# Editing a minibinder against a GGDEF domain-containing protein

The target was a GGDEF domain-containing protein from Bacillota.

Target sequence: MQEFCSYASLILTGLGILAGLAGYYLDAVCYDALERLLWTAITLILATTGLVTGKLIQRLNLSSHTDFLTGLWNRRYLFLRLEEEMARAARKKKPLCVAMIDADDFKTVNDTYGHAVGDVLLSDLAAIFKRNTRATDIVTRWGGDEFAIVFPETSLTDACEVMERIRGKVEAEISASYGLTISAGIIPLEHDQDVKHLLMKADQALYKAKERKNSVITLTGM

Starting binder: LDLYDFILDVIEDAEYVRAYAGTGDPEEAERYFEFRRERTLRRYPHMSEDLYDALFDIFYAAL

A model of the two together, with the target as the first chain:
Amino acid sequence: MQEFCSYASLILTGLGILAGLAGYYLDAVCYDALERLLWTAITLILATTGLVTGKLIQRLNLSSHTDFLTGLWNRRYLFLRLEEEMARAARKKKPLCVAMIDADDFKTVNDTYGHAVGDVLLSDLAAIFKRNTRATDIVTRWGGDEFAIVFPETSLTDACEVMERIRGKVEAEISASYGLTISAGIIPLEHDQDVKHLLMKADQALYKAKERKNSVITLTGM
Amino acid sequence: LDLYDFILDVIEDAEYVRAYAGTGDPEEAERYFEFRRERTLRRYPHMSEDLYDALFDIFYAAL
Repeated sequence: MQEFCSYASLILTGLGILAGLAGYYLDAVCYDALERLLWTAITLILATTGLVTGKLIQRLNLSSHTDFLTGLWNRRYLFLRLEEEMARAARKKKPLCVAMIDADDFKTVNDTYGHAVGDVLLSDLAAIFKRNTRATDIVTRWGGDEFAIVFPETSLTDACEVMERIRGKVEAEISASYGLTISAGIIPLEHDQDVKHLLMKADQALYKAKERKNSVITLTGM
Repeated sequence: LDLYDFILDVIEDAEYVRAYAGTGDPEEAERYFEFRRERTLRRYPHMSEDLYDALFDIFYAAL
């Protein structure tokens, strides 16, 4: 993708310049003022089209799929992969779950220990998530102190068991030294759901988990 | 660009809160709103709370 975007921008810019130079040469041998206006208008249209197209391609290419601090996938990648995995789950009739995760009292950790320690703890959380999930699971940093995990081909019971294991490891490995815990909401994919509704339900479950903190909640019947 | 992403997140907050309000009691919806609001403002610490509230009210009314 990045190589294509680089070449496309260069090619489109070059074609625009070549068309403009050809038009200027033809105008130099033609004395009609109307032909000059026409070639000027064409050159401006081509230049504008090239600029708009190049900016559009650059915007697509500037999209990064990984989080710098943790090395996890980012929020944009999650949306792409979740849509793909939901379609696969529907086609294969396999279960899928999504967890939304938030670090409890992370602001207090930053205020107490400084942002450098806070950043180390986010990296430590990411490592715990990766160690306790499968290669097929999609672990992402949503933003700030927020994370999400997609569990393809995984029942609600199994996904909850994984998330409880993760919560327990965060409590054991981090909370004793820094007081940091996590809360998570888990929602299974139901028939005829889209990505937005699945994520809304997972966020609502997370909200309920945050009321208690240091907990994993699933919501049924919502 | 930060402003653009902030506006998109405020729109998302309005959508989520409206969906939650349709399924729960109004006091829980207010607490859920505060949950979303706090997270978005934490994400964009340079953005004004007044700007958030103004945009939220506009988008929430439009939905």

All structures and effects on binding were computed, so they are plausible estimates rather than measurements.

## Asp12, Trp35 and Leu43

Binding-wise, the design with aspartate in place of Glu12, tryptophan in place of Phe35 and leucine in place of Arg43 was predicted to be impaired. Glu12 and Arg43 had formed salt bridges with target Arg75 and Glu146, while Phe35 had rested against target Leu206, Tyr207 and Lys210. No reliable pose emerged, but a shorter acid and a missing positive charge may have disrupted the bridges.

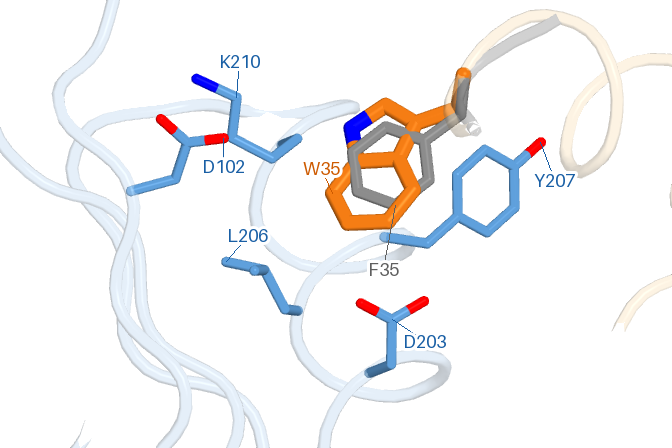
Tryptophan (orange) in place of Phe35 (gray), overlaid on the earlier pose, with target Leu206, Tyr207 and Lys210 (blue). Throughout, dashed lines are the polar contacts of just the one model drawn; the text counts only contacts that most of the models share.

## Gln4, Lys12, Thr28 and Tyr35

With glutamine in place of Tyr4, lysine in place of Glu12, threonine in place of Glu28 and tyrosine in place of Phe35, the modelled interaction was undermined. Glu28 had bonded to target Tyr207 and Lys208. Threonine cannot form a salt bridge, and Lys12 may have repelled target Arg75, although the new placement was uncertain.

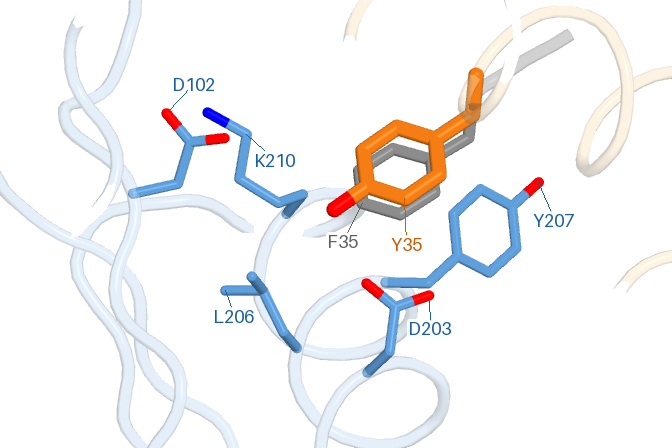
Tyrosine in place of Phe35, with target Leu206, Tyr207 and Lys210.

## Asp15, His16 and Tyr39

Introduced together, aspartate in place of Glu15, histidine in place of Tyr16 and tyrosine in place of Arg39 were a predicted setback for binding. Glu15 had paired with target Lys196, Tyr16 had covered target Met200 and Asp203, and Arg39 had bridged target Glu146 and Asp203. Neutral tyrosine probably suited those acids poorly, but no dependable structure showed this.

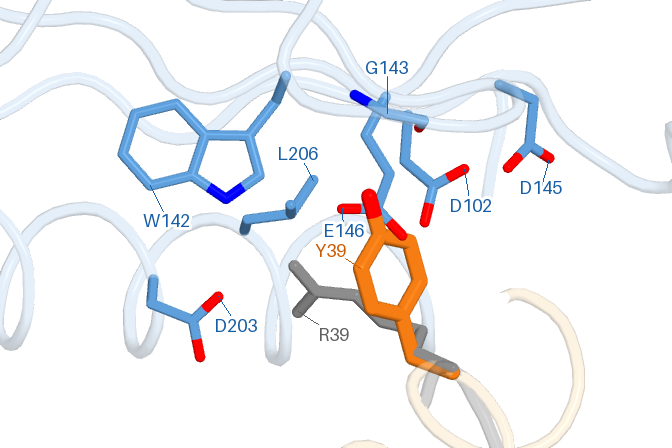
Tyrosine in place of Arg39, overlaid on the earlier pose, with target Glu146 and Asp203.

## Leu4, Ile19, Met20 and Phe28

With leucine in place of Tyr4, isoleucine in place of Ala19, methionine in place of Tyr20 and phenylalanine in place of Glu28, predicted binding was impaired. Ala19 had touched target Met200, and Tyr20 had lain against target Gln204 and Tyr207. The new contacts were unresolved; crowding at position 19 or losing Glu28's polar bonds could have contributed.

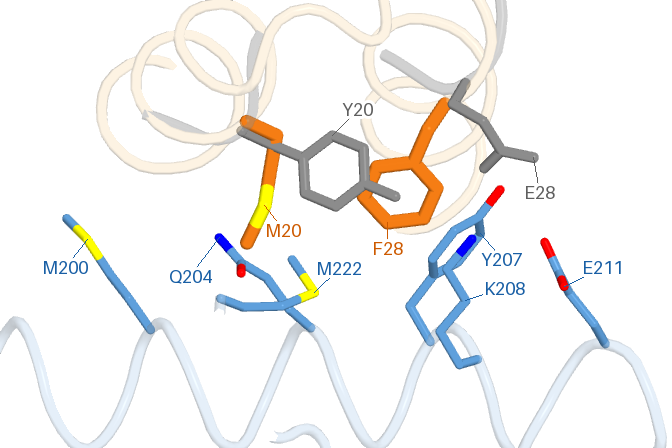
Phenylalanine and methionine in place of Glu28 and Tyr20, overlaid on the earlier pose, with target Gln204, Tyr207 and Lys208.

## Trp15, Ile20, Phe31 and His36

Owing to tryptophan in place of Glu15, isoleucine in place of Tyr20, phenylalanine in place of Arg31 and histidine in place of Arg36, the computed interaction was undermined. Arg36 had formed a salt bridge with target Asp203, which the shorter, mostly neutral histidine was unlikely to preserve. Without a credible pose, its share of the loss remained unknown.

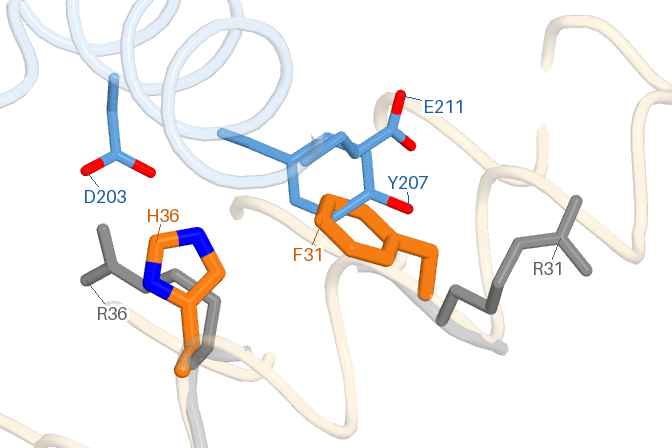
Histidine and phenylalanine in place of Arg36 and Arg31, overlaid on the earlier pose, with target Asp203 and Tyr207.

## Lys39

Introduced into the starting binder, still the incumbent, lysine in place of Arg39 was a predicted improvement for binding. On the binder's second helix, arginine had formed salt bridges with target Glu146 and Asp203. Lysine still leaned against Glu146 but bridged only to Asp203. The contacts alone did not explain the gain, though a more compact charged group may have fitted better. This design became the incumbent.

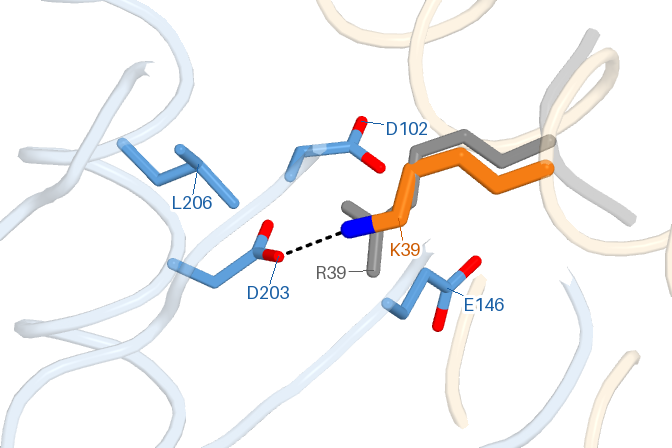
Lysine in place of Arg39, with target Glu146 and Asp203.

## Gln6, Lys31, Gln36 and Asp38

The design with glutamine in place of Phe6, lysine in place of Arg31, glutamine in place of Arg36 and aspartate in place of Glu38 was severely impaired in predicted binding. Phe6 and Glu38 had made no lasting target contact, whereas Arg31 had rested on target Tyr207. The pose became uncertain, possibly because Gln36 offered target Asp203 no countercharge.

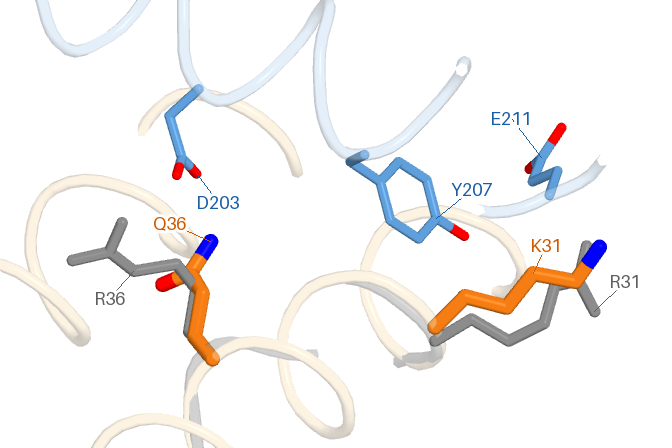
Glutamine and lysine in place of Arg36 and Arg31, overlaid on the earlier pose, with target Asp203 and Tyr207.

## Met16

Due to methionine in place of Tyr16, the modelled interaction was greatly undermined. From the binder's first helix, tyrosine had lain across target Met200 and Asp203, and without it the binder could not be placed reliably. A flexible hydrophobic chain apparently could not replace the broad, rigid ring.

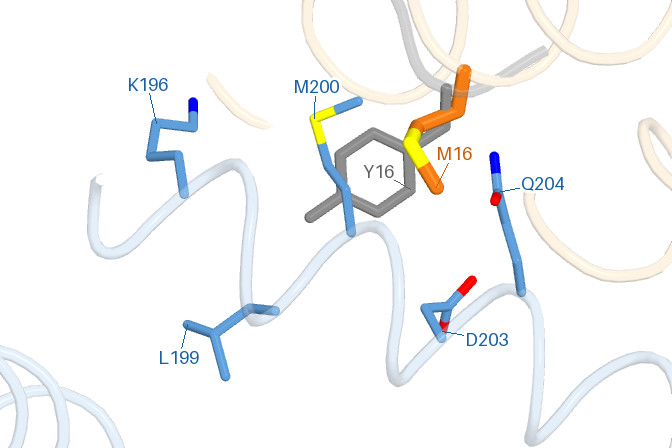
Methionine in place of Tyr16, with target Met200 and Asp203.

## Leu12, Ala28 and Glu31

Introduced together, leucine in place of Glu12, alanine in place of Glu28 and glutamate in place of Arg31 were a computed setback for binding. Glu12 had only grazed target Arg75 in the incumbent. No clear pose resulted, but alanine could not reproduce Glu28's side-chain bonds to target Tyr207 and Lys208, a plausible cost.

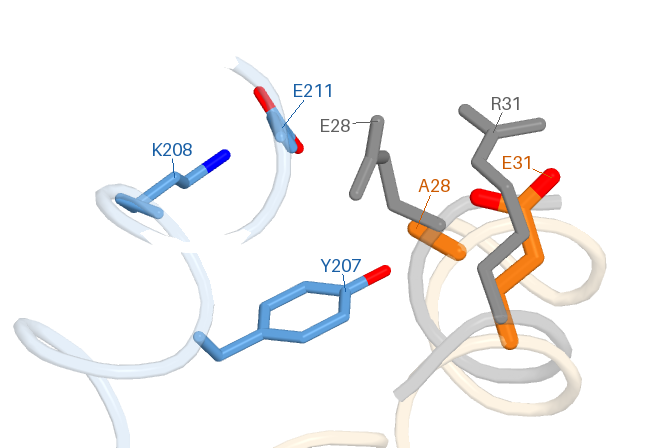
Alanine and glutamate in place of Glu28 and Arg31, with target Tyr207, Lys208 and Glu211.

## Ala16, Glu36, Tyr39 and Met42

With alanine in place of Tyr16, glutamate in place of Arg36, tyrosine in place of Lys39 and methionine in place of Arg42, predicted binding was badly impaired. The edits removed Tyr16's ring and the positive charges paired with target Asp203 and Asp145. Glu36 may also have repelled Asp203, though the arrangement was unresolved.

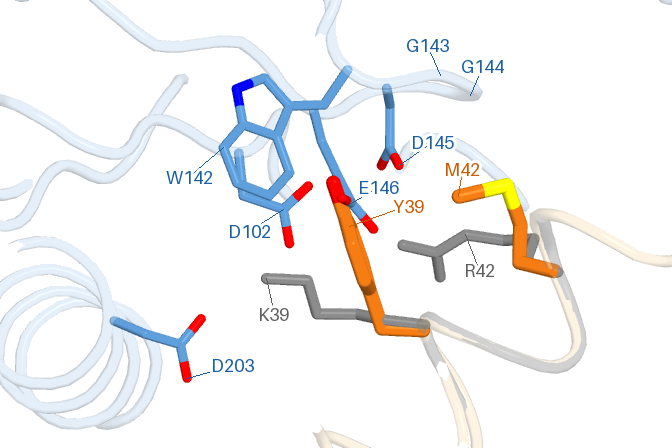
Tyrosine and methionine in place of Lys39 and Arg42, overlaid on the earlier pose, with target Asp145, Glu146 and Asp203.

## Lys15

Due to lysine in place of Glu15, the computed interaction was undermined. Glutamate had formed a salt bridge with target Lys196, whereas lysine found no steady partner. Exchanging an attractive charge for a like one was the probable cause.

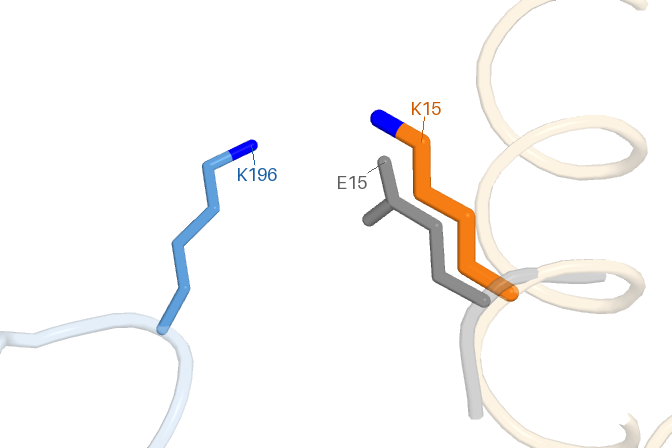
Lysine in place of Glu15, with target Lys196.

## Lys15, Lys16, Leu35 and Gln36

In combination, lysines in place of Glu15 and Tyr16, leucine in place of Phe35 and glutamine in place of Arg36 were a large predicted setback for binding. No trustworthy pose remained. The design presumably suffered from giving up both aromatic packing and the salt bridges to target Lys196 and Asp203.

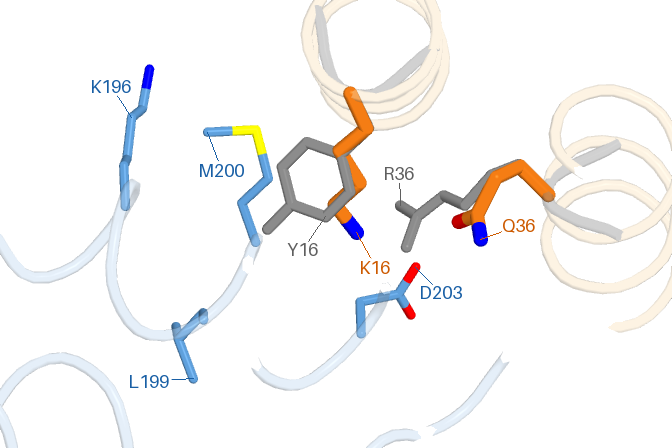
Lysine and glutamine in place of Tyr16 and Arg36, overlaid on the earlier pose, with target Met200 and Asp203.

## Met12, Asp28, Phe52 and Ala57

Binding-wise, the design with methionine in place of Glu12, aspartate in place of Glu28, phenylalanine in place of Tyr52 and alanine in place of Asp57 was predicted to be improved. Asp28 kept the hydrogen bond to target Tyr207 and the salt bridge to target Lys208, and added a backbone hydrogen bond with Tyr207. Met12 made no steady target contact, nor did Phe52 and Ala57 on the third helix. The shorter acid may have helped, but its effect was not isolated. All four edits were carried forward.

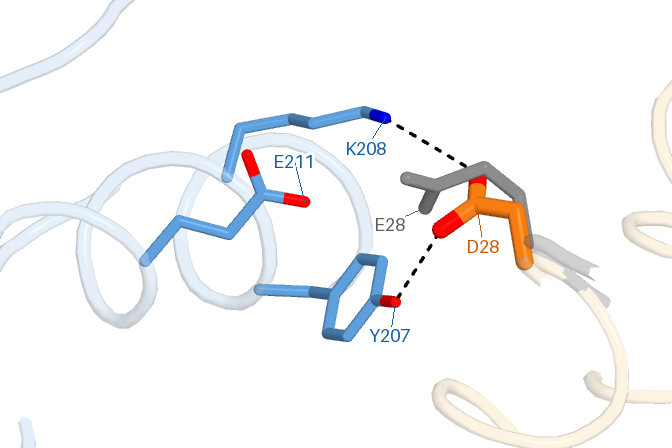
Aspartate in place of Glu28, with target Tyr207, Lys208 and Glu211.

## Ser1, Arg11 and His24

With serine in place of Leu1, arginine in place of Ile11 and histidine in place of Gly24, the modelled interaction was reinforced. None of these loop and first-helix positions steadily touched the target, before or after. Elsewhere, Met12 settled against target Trp142 and Arg43 against target Gly143, while Asp28 lost the backbone hydrogen bond. The benefit was presumably indirect, and this design became the incumbent.

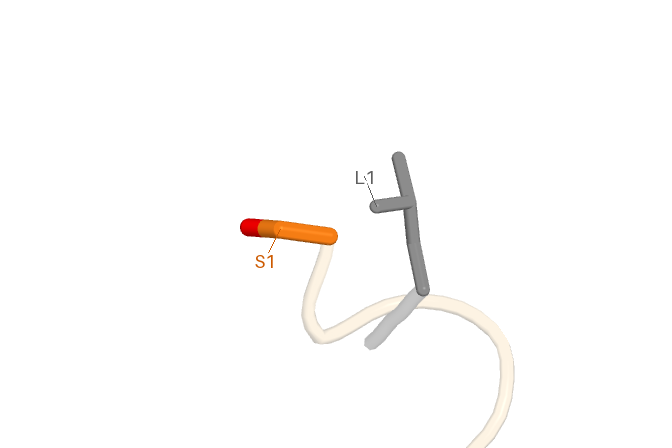
Serine in place of Leu1, with no target residue near enough to draw.

## Gln15, Tyr42 and Lys43

Introduced together, glutamine in place of Glu15, tyrosine in place of Arg42 and lysine in place of Arg43 were a major computed setback for binding. Glu15 had paired with target Lys196, Arg42 with target Asp102 and Asp145, and Arg43 with target Glu146. Neutralizing positions 15 and 42 probably cost salt bridges, although the new pose was too doubtful to interpret.

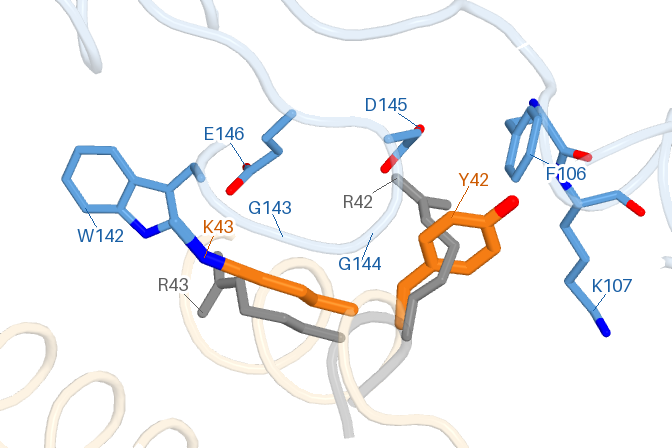
Lysine and tyrosine in place of Arg43 and Arg42, with target Gly143, Asp145 and Glu146.

## His20

The design with histidine in place of Tyr20 was sharply impaired in predicted binding. Tyrosine had pressed against target Gln204 and Tyr207 and hydrogen-bonded to target Lys208. Histidine retained only the Tyr207 contact, and Met12 lost touch with target Trp142. The smaller ring, lacking a hydroxyl, seemingly could not span this site.

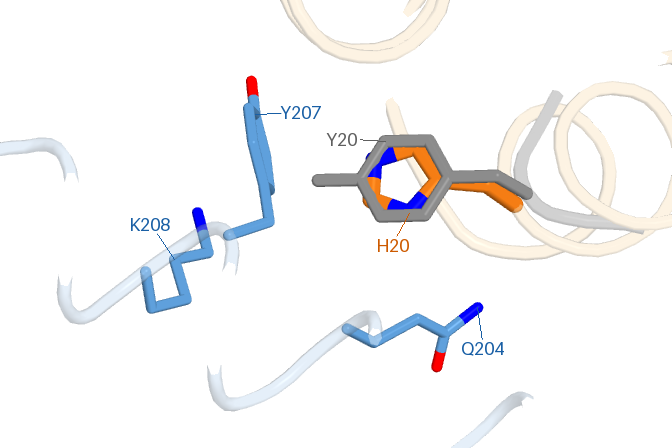
Histidine in place of Tyr20, with target Gln204, Tyr207 and Lys208.

## Glu12, Ser25, Glu28 and Trp35

Owing to glutamates in place of Met12 and Asp28, serine in place of Asp25 and tryptophan in place of Phe35, the modelled interaction was undermined. Glu12 merely brushed target Arg75, Phe79 and Trp142, and Glu28 only skimmed target Tyr207. Loop position 25 still had no steady contact. Trp35 added target Asp203 to its predecessor's contacts, but the losses at positions 12 and 28 may have outweighed any benefit.

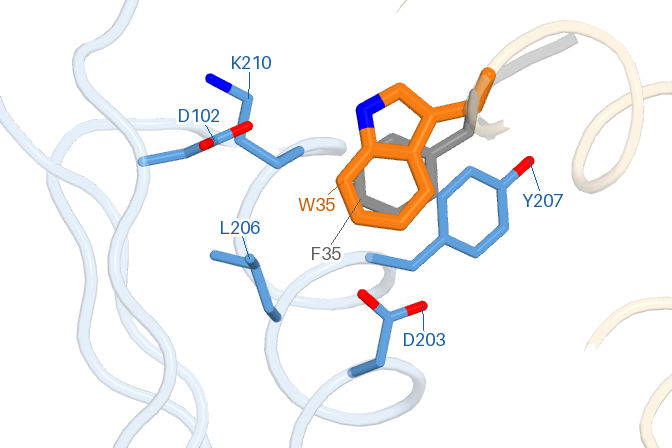
Tryptophan in place of Phe35, with target Asp203, Leu206, Tyr207 and Lys210.

## Ser1, Arg11, Met12, His24, Asp28, Lys39, Phe52 and Ala57 combined

The incumbent carrying these eight edits was the best design, with a confidently modelled interface and far better predicted binding than the start.

Final binder: SDLYDFILDVRMDAEYVRAYAGTHDPEDAERYFEFRREKTLRRYPHMSEDLFDALFAIFYAAL

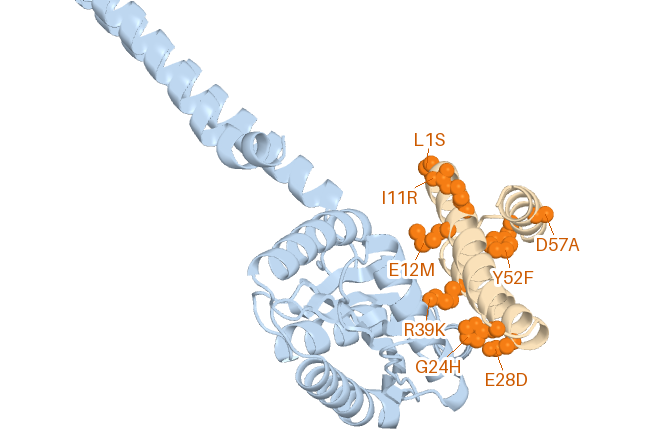
The final complex, with the target pale blue, the binder pale orange and the changed side chains as orange spheres.

The predictions favored aromatic packing along the target helix running through Met200 and Tyr207. Binder Tyr16 and Tyr20 had the clearest support, since single edits to methionine and histidine, respectively, were very costly. Binder Ala19, Tyr32 and Phe35 completed this surface but were never tested alone.

They also favored complementary charges. Binder Arg36, Lys39, Arg42 and Arg43 faced target Asp203, Glu146, Asp145 and Asp102, with lysine preferred over arginine at 39. Acids at binder positions 9, 15 and 28 met target Arg75, Lys196 and Lys208, respectively, although position 9 was never varied. Asp28 and the hydrophobic Met12, beside target Trp142, were supported only by combined edits. The predictions argued against shrinking the tyrosines, reversing the charge at 15, or stripping positive charge from the face of the second helix that met the target's acids.